# Fitting a Helical Minibinder to an Acidic Surface of uL11

How can a helix grip a surface made largely of loops and crowded with carboxylates? This site on the large ribosomal subunit protein uL11 mixes acidic side chains with exposed backbone and a few nonpolar groups. A binder must make up for the water it strips from each polar group it covers.

Target sequence: MAGTIEVLVPGGEANPGPPLGPELGPTPVDVQAVVQEINDQTAAFDGTEVPVTVKYDDDGSFEIEVGVPPTAELIKDEAGFETGSGEPQEDFVADLSVDQVKQIAEQKHPDLLSYDLTNAAKEVVGTCTSLGVTIEGENPREFKERIDAGEYDDVFAAEAQA

Starting binder, 92 residues: SYEVMRIIEKLIDIAKEALKEVSEELKEEMVRLIRERMAEWLEEKGGRYTKKDVKQKSLVTFLNVLEKTDLSESEQKKIRRAFYAGYKKYTQ

Folding the sequences together gives this model.
Amino acid sequence: MAGTIEVLVPGGEANPGPPLGPELGPTPVDVQAVVQEINDQTAAFDGTEVPVTVKYDDDGSFEIEVGVPPTAELIKDEAGFETGSGEPQEDFVADLSVDQVKQIAEQKHPDLLSYDLTNAAKEVVGTCTSLGVTIEGENPREFKERIDAGEYDDVFAAEAQA
Amino acid sequence: SYEVMRIIEKLIDIAKEALKEVSEELKEEMVRLIRERMAEWLEEKGGRYTKKDVKQKSLVTFLNVLEKTDLSESEQKKIRRAFYAGYKKYTQ
């Protein structure tokens, strides 16, 4: 039986319970091997909720794909707060530098896509709006205008060109 | 502690410079609010903060106080940029 399982696990702390155990139990796939591989690949996230996809096949083979934490969680971790603002346009809770925005965008797109790190950064800025997080001391909407004007093109330039 | 209060007063000096073209009356009120909110935050935390925490809270406090003024958006934008330039230089 081939299939796919999508789970959220605390990094490094996956276990053989549902849905992994019940889904894989009738198959040739070794549930303990799957759990160990998830934990090996997610150890760096150290308890942070991480989306994981398990793809398995009739022969007992499997692949693990580790997703990226939600953008809000990456922002909270980077800026050192747990709870966003109840009034995000009137009561800011934290500030990020442009370099921190870049780091989060790179975490969301670990391939260092040759396409457009700038667009990934705008996603991060949009989430900052919802959380009440300023960027370089500015309202995220104002910061986005600077990105659109090209003021940070050199910051968001990909390092992947050869 | 003494070092924490020194950090707050340095950031207040940076705020005063960013506010140099604002009326003295509004500047004094903003400084009073910043000091008051920082004092409240320090009391709330009970010493459970780092120097980095104090610097970040001072920045956010300034931005929140400025946001609630009746200054135009253009004036607020100019002040935010001036304050952040001083803040960045101090915290590097």

All structures and binding effects here are computed, and however reasonable they seem, none has been measured.

The binder meets the target with helices 3 and 4. Helix 3 runs along target residues E90 to D95, while helix 4 faces target E136 to R146. Each variant is built from and compared with the working design, the best sequence so far.

## The two contact helices

The first variant is V60L+E67L+R80N. Binder V60 rests on target A94, binder E67 grazes target Q89, and binder R80 forms a salt bridge with target E142. The predicted result is a large gain in binding, and this becomes the working design.

Binder L60 now covers target F92, V93 and A94, binder L67 lies against target E90 and F92, and binder N80 hydrogen-bonds to the backbone of target G137. Binder L63 and N64 lose some packing. Added nonpolar burial and the backbone bond may both help, but their contributions cannot be separated here.

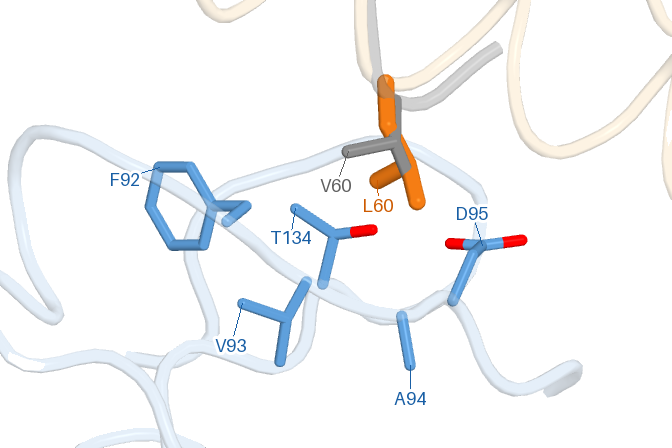
V60L beside target F92, V93 and A94, with the old side chain gray, the new one orange and target residues blue. Here and below, any dashes link polar atoms that lie close in one sampled model; the discussion ignores those that don't recur across predictions.

In L63M+K68Q+Y84E, the original leucine touches target F92, the lysine skims target E87 and E90, and the tyrosine lies over target E136 and G137, hydrogen-bonding to E136. With these changes, predicted affinity falls sharply. No reliable bound arrangement emerges. A glutamate facing target E136 could be repelled, though the other changes may also matter.

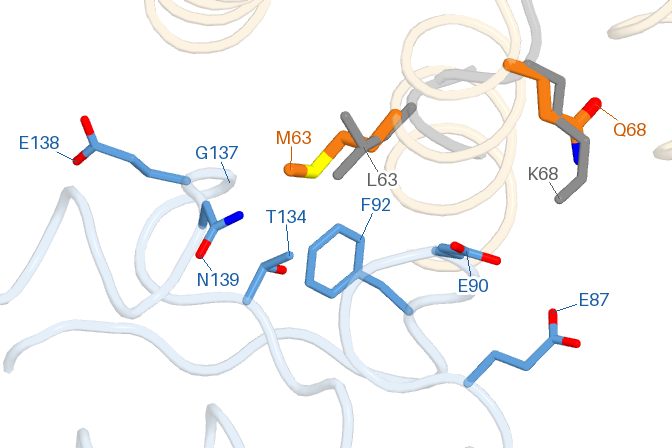
L63M and K68Q near target E87, E90, F92 and T134.

L60M+L63Y+N64K replaces two leucines that contact target F92, along with an asparagine that hydrogen-bonds to target D91 and the F92 backbone. One would expect this variant to bind far more weakly than the working design. Its placement is uncertain, so crowding by the longer or bulkier side chains is only a possibility.

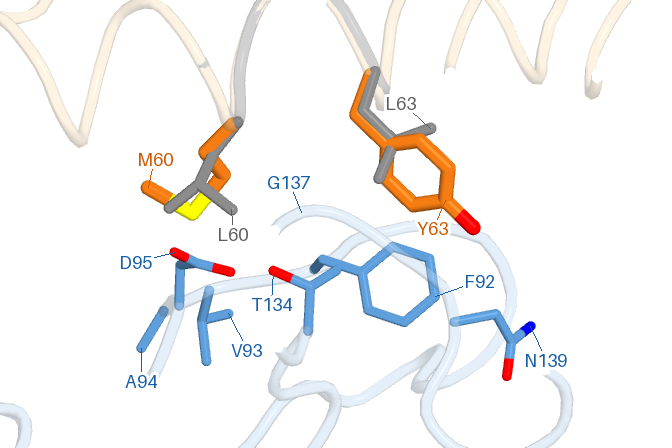
L60M and L63Y laid onto the earlier design's pose, near target F92, A94 and T134.

L59Q+N64Q+Y84A alters the leucine resting on target D95, the asparagine bonded to target D91 and F92, and the tyrosine over target E136 and G137. The calculations predict much weaker binding and give no dependable complex. Losing a ring and a nonpolar contact while lengthening an amide may disturb both helices' footing.

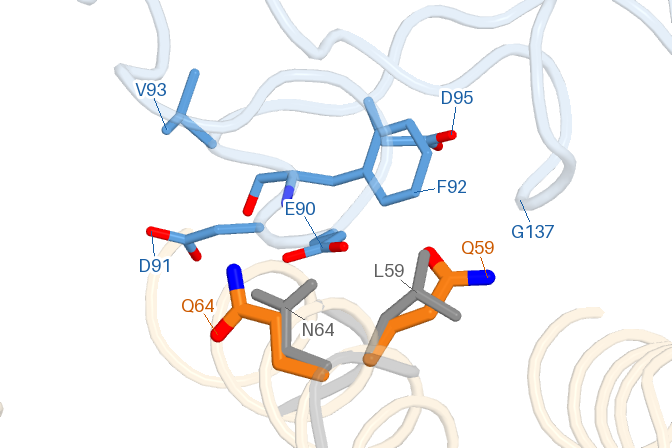
N64Q and L59Q laid onto the earlier design's pose, near target D91, F92 and D95.

In L59F+N80R+T91V, binder L59 starts against target D95, binder N80 bonds to target G137, and binder T91 has no steady partner. The computed verdict is a large loss of binding. With no trustworthy pose, one can only suspect that the larger side chains at 59 or 80 fit poorly.

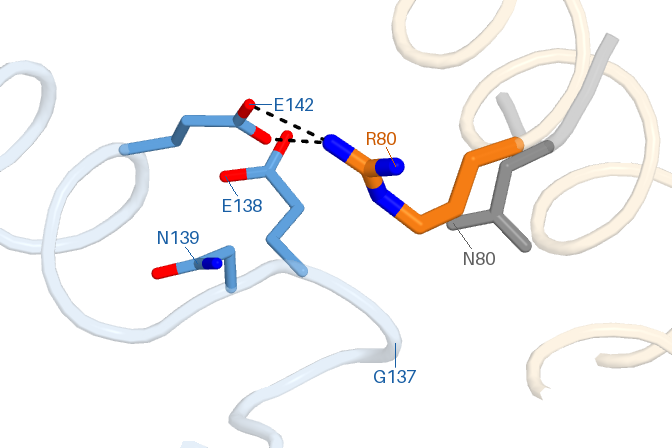
N80R beside target G137, E138 and E142.

L60Q+Y84H changes the leucine covering target F92 to A94 and the tyrosine bonded to target E136. Affinity is expected to drop steeply. The model cannot place this binder with confidence. Glutamine may be too polar for the patch, and histidine too short to stand in for tyrosine.

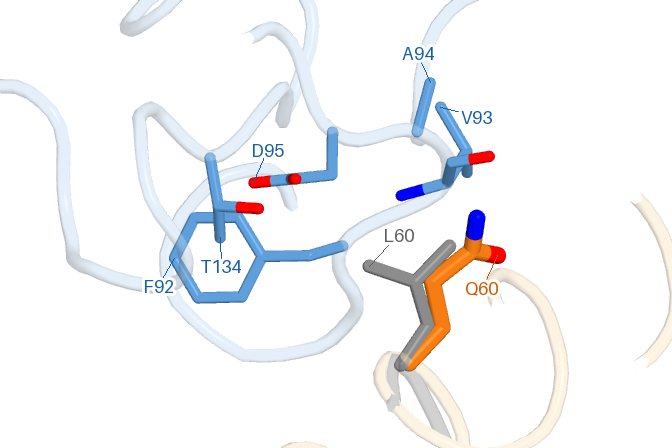
L60Q laid onto the earlier design's pose, beside target F92, V93 and A94.

## Helix 3 and the adjoining loop

S72P changes a binder loop residue with no lasting target contact. One would expect this variant to bind about as tightly as the working design, and it is not kept. Proline also stays clear of the target, and the loop apparently tolerates its rigidity.

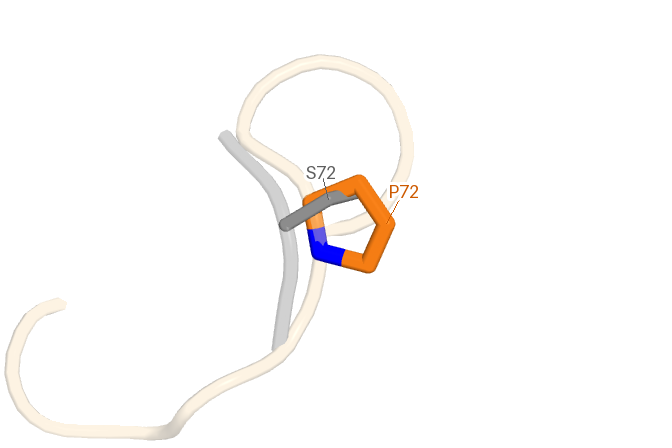
S72P, with no target residue close enough to be drawn.

L67Y+K68R+R81M replaces the leucine against target E90 and F92, the lysine skimming target E87 and E90, and an arginine that pairs with target E138 while lying near the like-charged target R146. Binding is predicted to weaken greatly, and no convincing pose results. Extra bulk at 67 or removal of the salt bridge could be responsible.

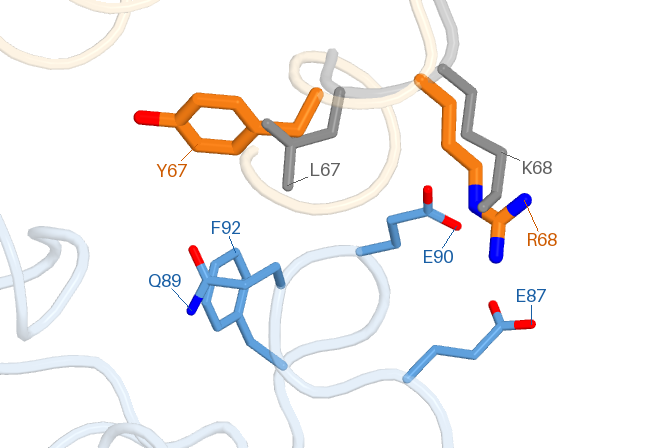
L67Y and K68R near target E87, Q89, E90 and F92.

L60V restores the starting valine where leucine covers target F92, V93 and A94. The prediction is a gain in binding, and this becomes the working design.

Valine still touches target F92 and A94, while binder Q56 gains packing against target A94 and a hydrogen bond to the backbone of target A79. The smaller side chain may let the neighboring helical turn settle closer. The reversal also suggests that the first variant owes its gain to E67L, R80N or both: a successful combination can carry an unhelpful change.

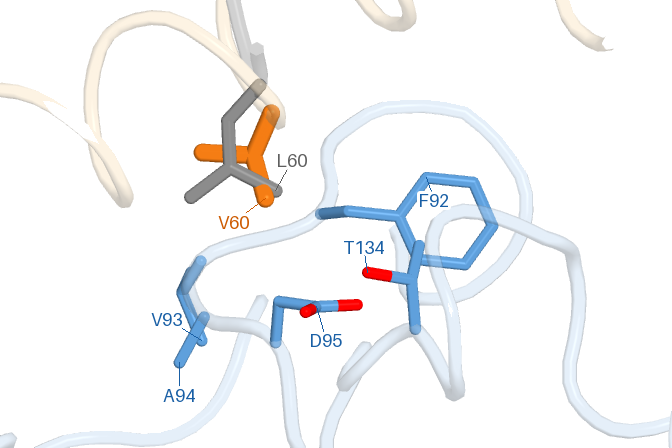
L60V beside target F92, V93 and A94.

## Helix 4 and positions beyond the contact face

N80T changes only the binder residue that hydrogen-bonds to the backbone of target G137. With this change, modelled affinity decreases sharply.

Threonine merely brushes G137. Binder Q56 loses its contacts with target A79 and A94, and binder L63 shifts from target F92 to T134 and G137. A salt bridge forms between binder R81 and target E138 but apparently cannot compensate. The short, branched threonine probably lacks the amide's reach, with consequences across the interface.

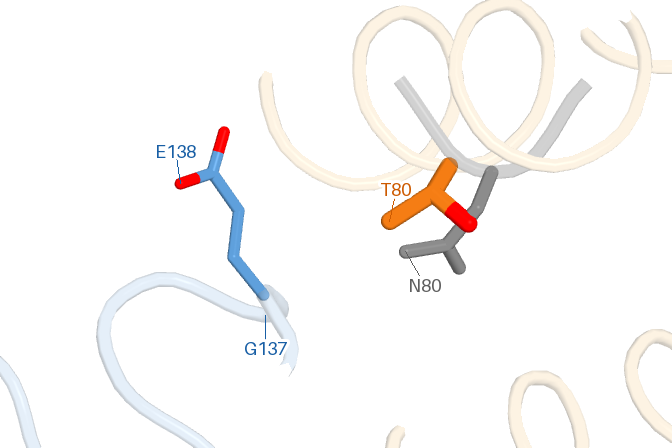
N80T beside target G137 and E138.

K27R+E40R alters two residues in binder helix 2, neither in steady contact with the target. One would expect tighter binding from this variant, which becomes the working design. Neither arginine gains a partner on the target, so contacts do not explain the result. A more positive net charge may favor the acidic site at a distance.

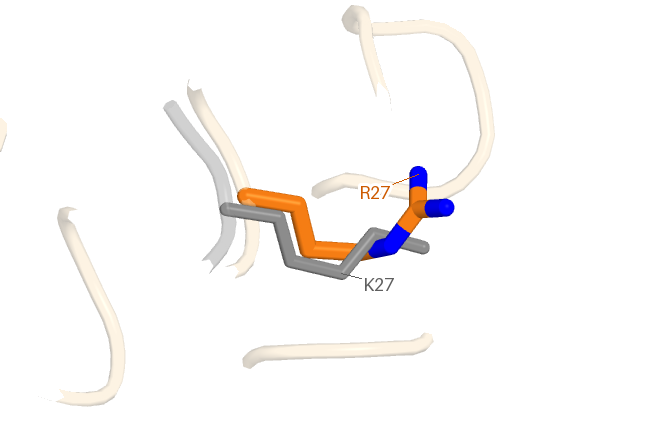
K27R, with no target residue near enough to show.

## Around target D95, E136 and G137

In L59M+Y84F, the leucine now lies against target D95 and G137, while the tyrosine covers target E136 and G137 and bonds to E136. The calculations predict weaker binding. Both replacements preserve the packing, but phenylalanine has no hydroxyl to donate to the carboxylate. That missing bond is the likeliest cause, although methionine's effect is not isolated.

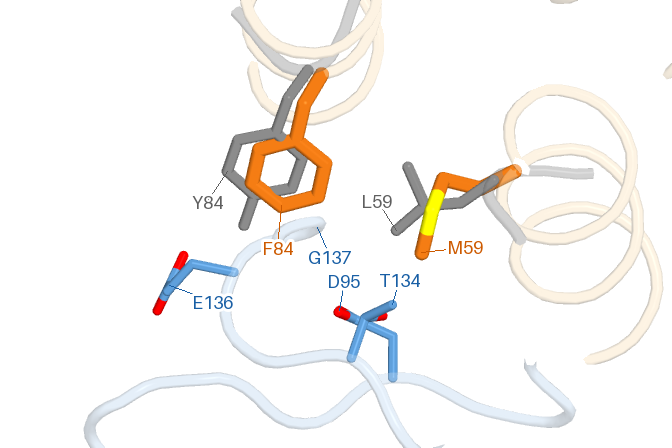
Y84F and L59M near target D95, E136 and G137.

Next comes Q56R+L59A+R81Y. Binder Q56 bonds to the backbone of target A79 and D95 and touches A94, binder L59 meets target D95 and G137, and binder R81 sits near target R146. The computed outcome is a large loss of binding.

Binder R56 keeps only the bond to target A79, while binder A59 and Y81 make no steady contact. Binder Y84 transfers its hydrogen bond from target E136 to D95. The lost contacts seem to outweigh any relief of repulsion between the arginines.

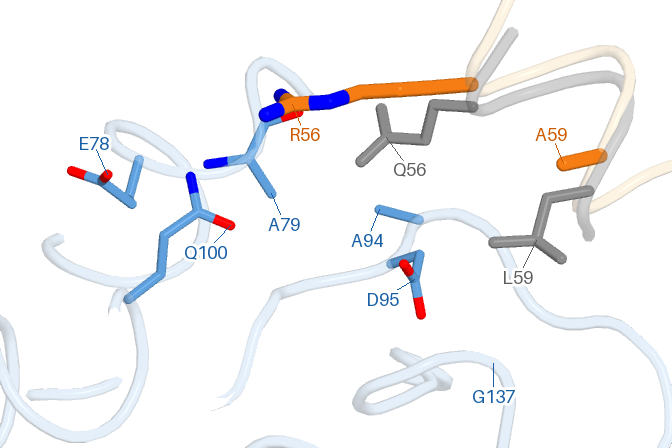
Q56R and L59A near target A79, A94 and D95.

Y84A alone replaces the tyrosine lying over target E136 and G137. Affinity is expected to decrease greatly. Alanine scarcely reaches E136, and binder Q56 loses its hold on target A79 and A94. Set beside the milder loss for the phenylalanine-containing variant, this suggests that the ring contributes as well as the hydroxyl.

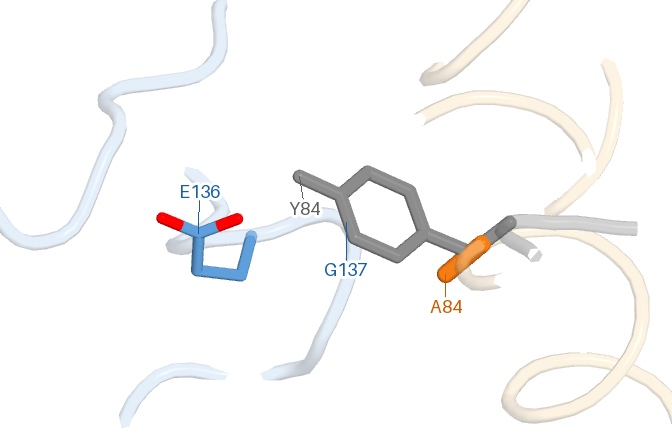
Y84A beside target E136 and G137.

L59A+N64S+N80D changes the leucine on target D95 and G137, the asparagine bonded to target D91 and F92, and the asparagine bonded to target G137. One would expect far weaker binding than with the working design. No reliable complex is found. Alanine and serine may be too short, while aspartate cannot donate a hydrogen bond as asparagine can and adds negative charge to an acidic neighborhood.

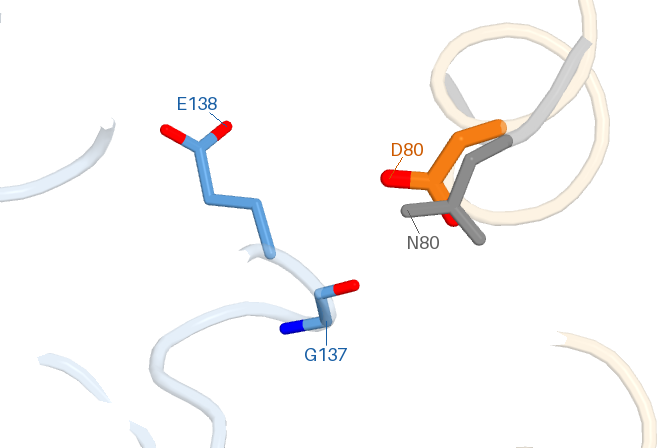
N80D laid onto the earlier design's pose, beside target G137 and E138.

In R37A+L59N+N80R, binder R37 has no steady partner, binder L59 touches target D95 and G137, and binder N80 bonds to the G137 backbone. The changes are predicted to weaken binding greatly.

Binder A37 remains out of contact and N59 only grazes target D95. Binder R80 pairs with target E142 and binder Y84 gains a bond to target D95, but binder Q56 and L63 shift as they do with N80T. The shared pattern suggests that the bond to G137 helps position the whole binder.

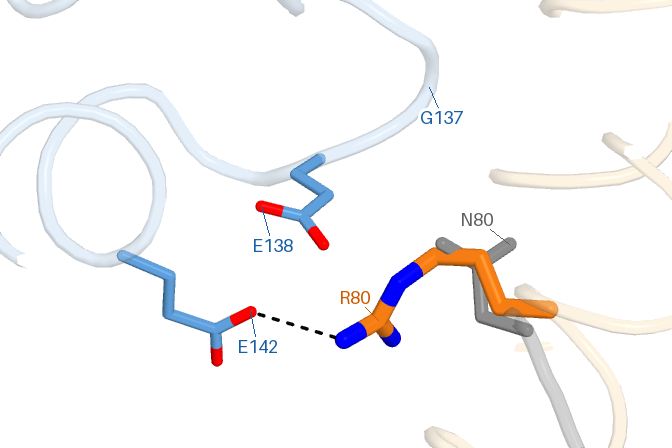
N80R near target G137, E138 and E142.

## The edge of the target F92 patch

A39E+R48K+L67Q changes two binder residues without steady target contacts and the leucine resting on target F92. The prediction is a loss of binding. Binder Q67 only skims target Q89, E90, F92 and N139, although binder N64 gains packing on F92. Binder E39 and K48 remain uninvolved at the interface. Poorer nonpolar cover of the ring is a plausible cause, and the added negative charge may contribute.

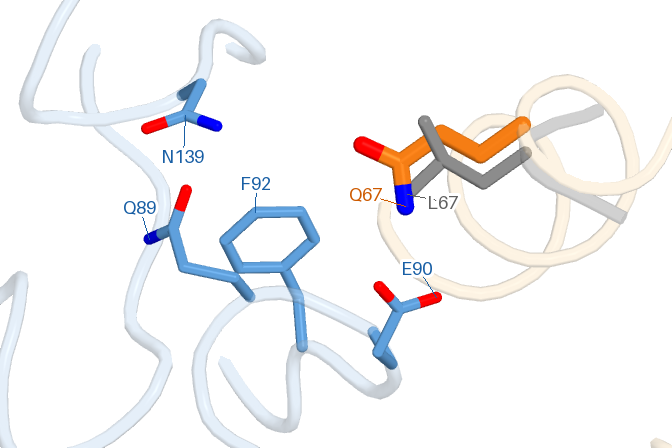
L67Q beside target Q89, E90, F92 and N139.

## What the site asks of a binder

The best design overall is K27R+E40R+E67L+R80N, with position 60 back at valine. It is predicted to bind far better than the starting design, through a confidently modelled interface.

Final sequence: SYEVMRIIEKLIDIAKEALKEVSEELREEMVRLIRERMARWLEEKGGRYTKKDVKQKSLVTFLNVLLKTDLSESEQKKINRAFYAGYKKYTQ

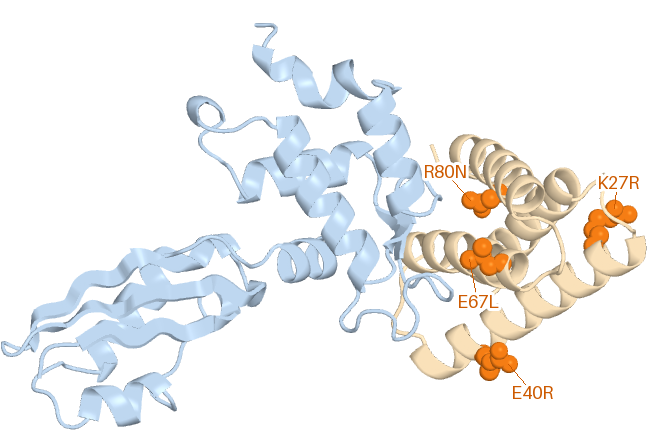
The final complex, with the target pale blue, the binder pale orange and side chains that differ from the start shown as orange spheres.

On binder helix 3, the predictions favor an aliphatic strip: V60, L63 and L67 around target F92, and L59 against target D95 and G137. Valine is preferred to leucine at 60. Amides accompany this strip, with binder Q56 bonding to the backbone of target A79 and D95, and binder N64 to target D91 and the F92 backbone. Apart from position 60, these preferences rest on combined changes.

On helix 4, single changes give firmer support for asparagine at 80, bonded to the target G137 backbone, and tyrosine at 84, offering both ring and hydroxyl to target E136. Binder K77 and K88 add salt bridges to target E142 and E136, though neither is tested by a change. The arginine pair on helix 2 is also favored, for uncertain reasons.

The predictions argue against enlarging the aliphatic strip, making it polar, trimming contact residues to alanine, or placing acids at 80 or 84. Although the site is acidic, they favor close packing and well-placed hydrogen bonds over a salt bridge gained at their expense.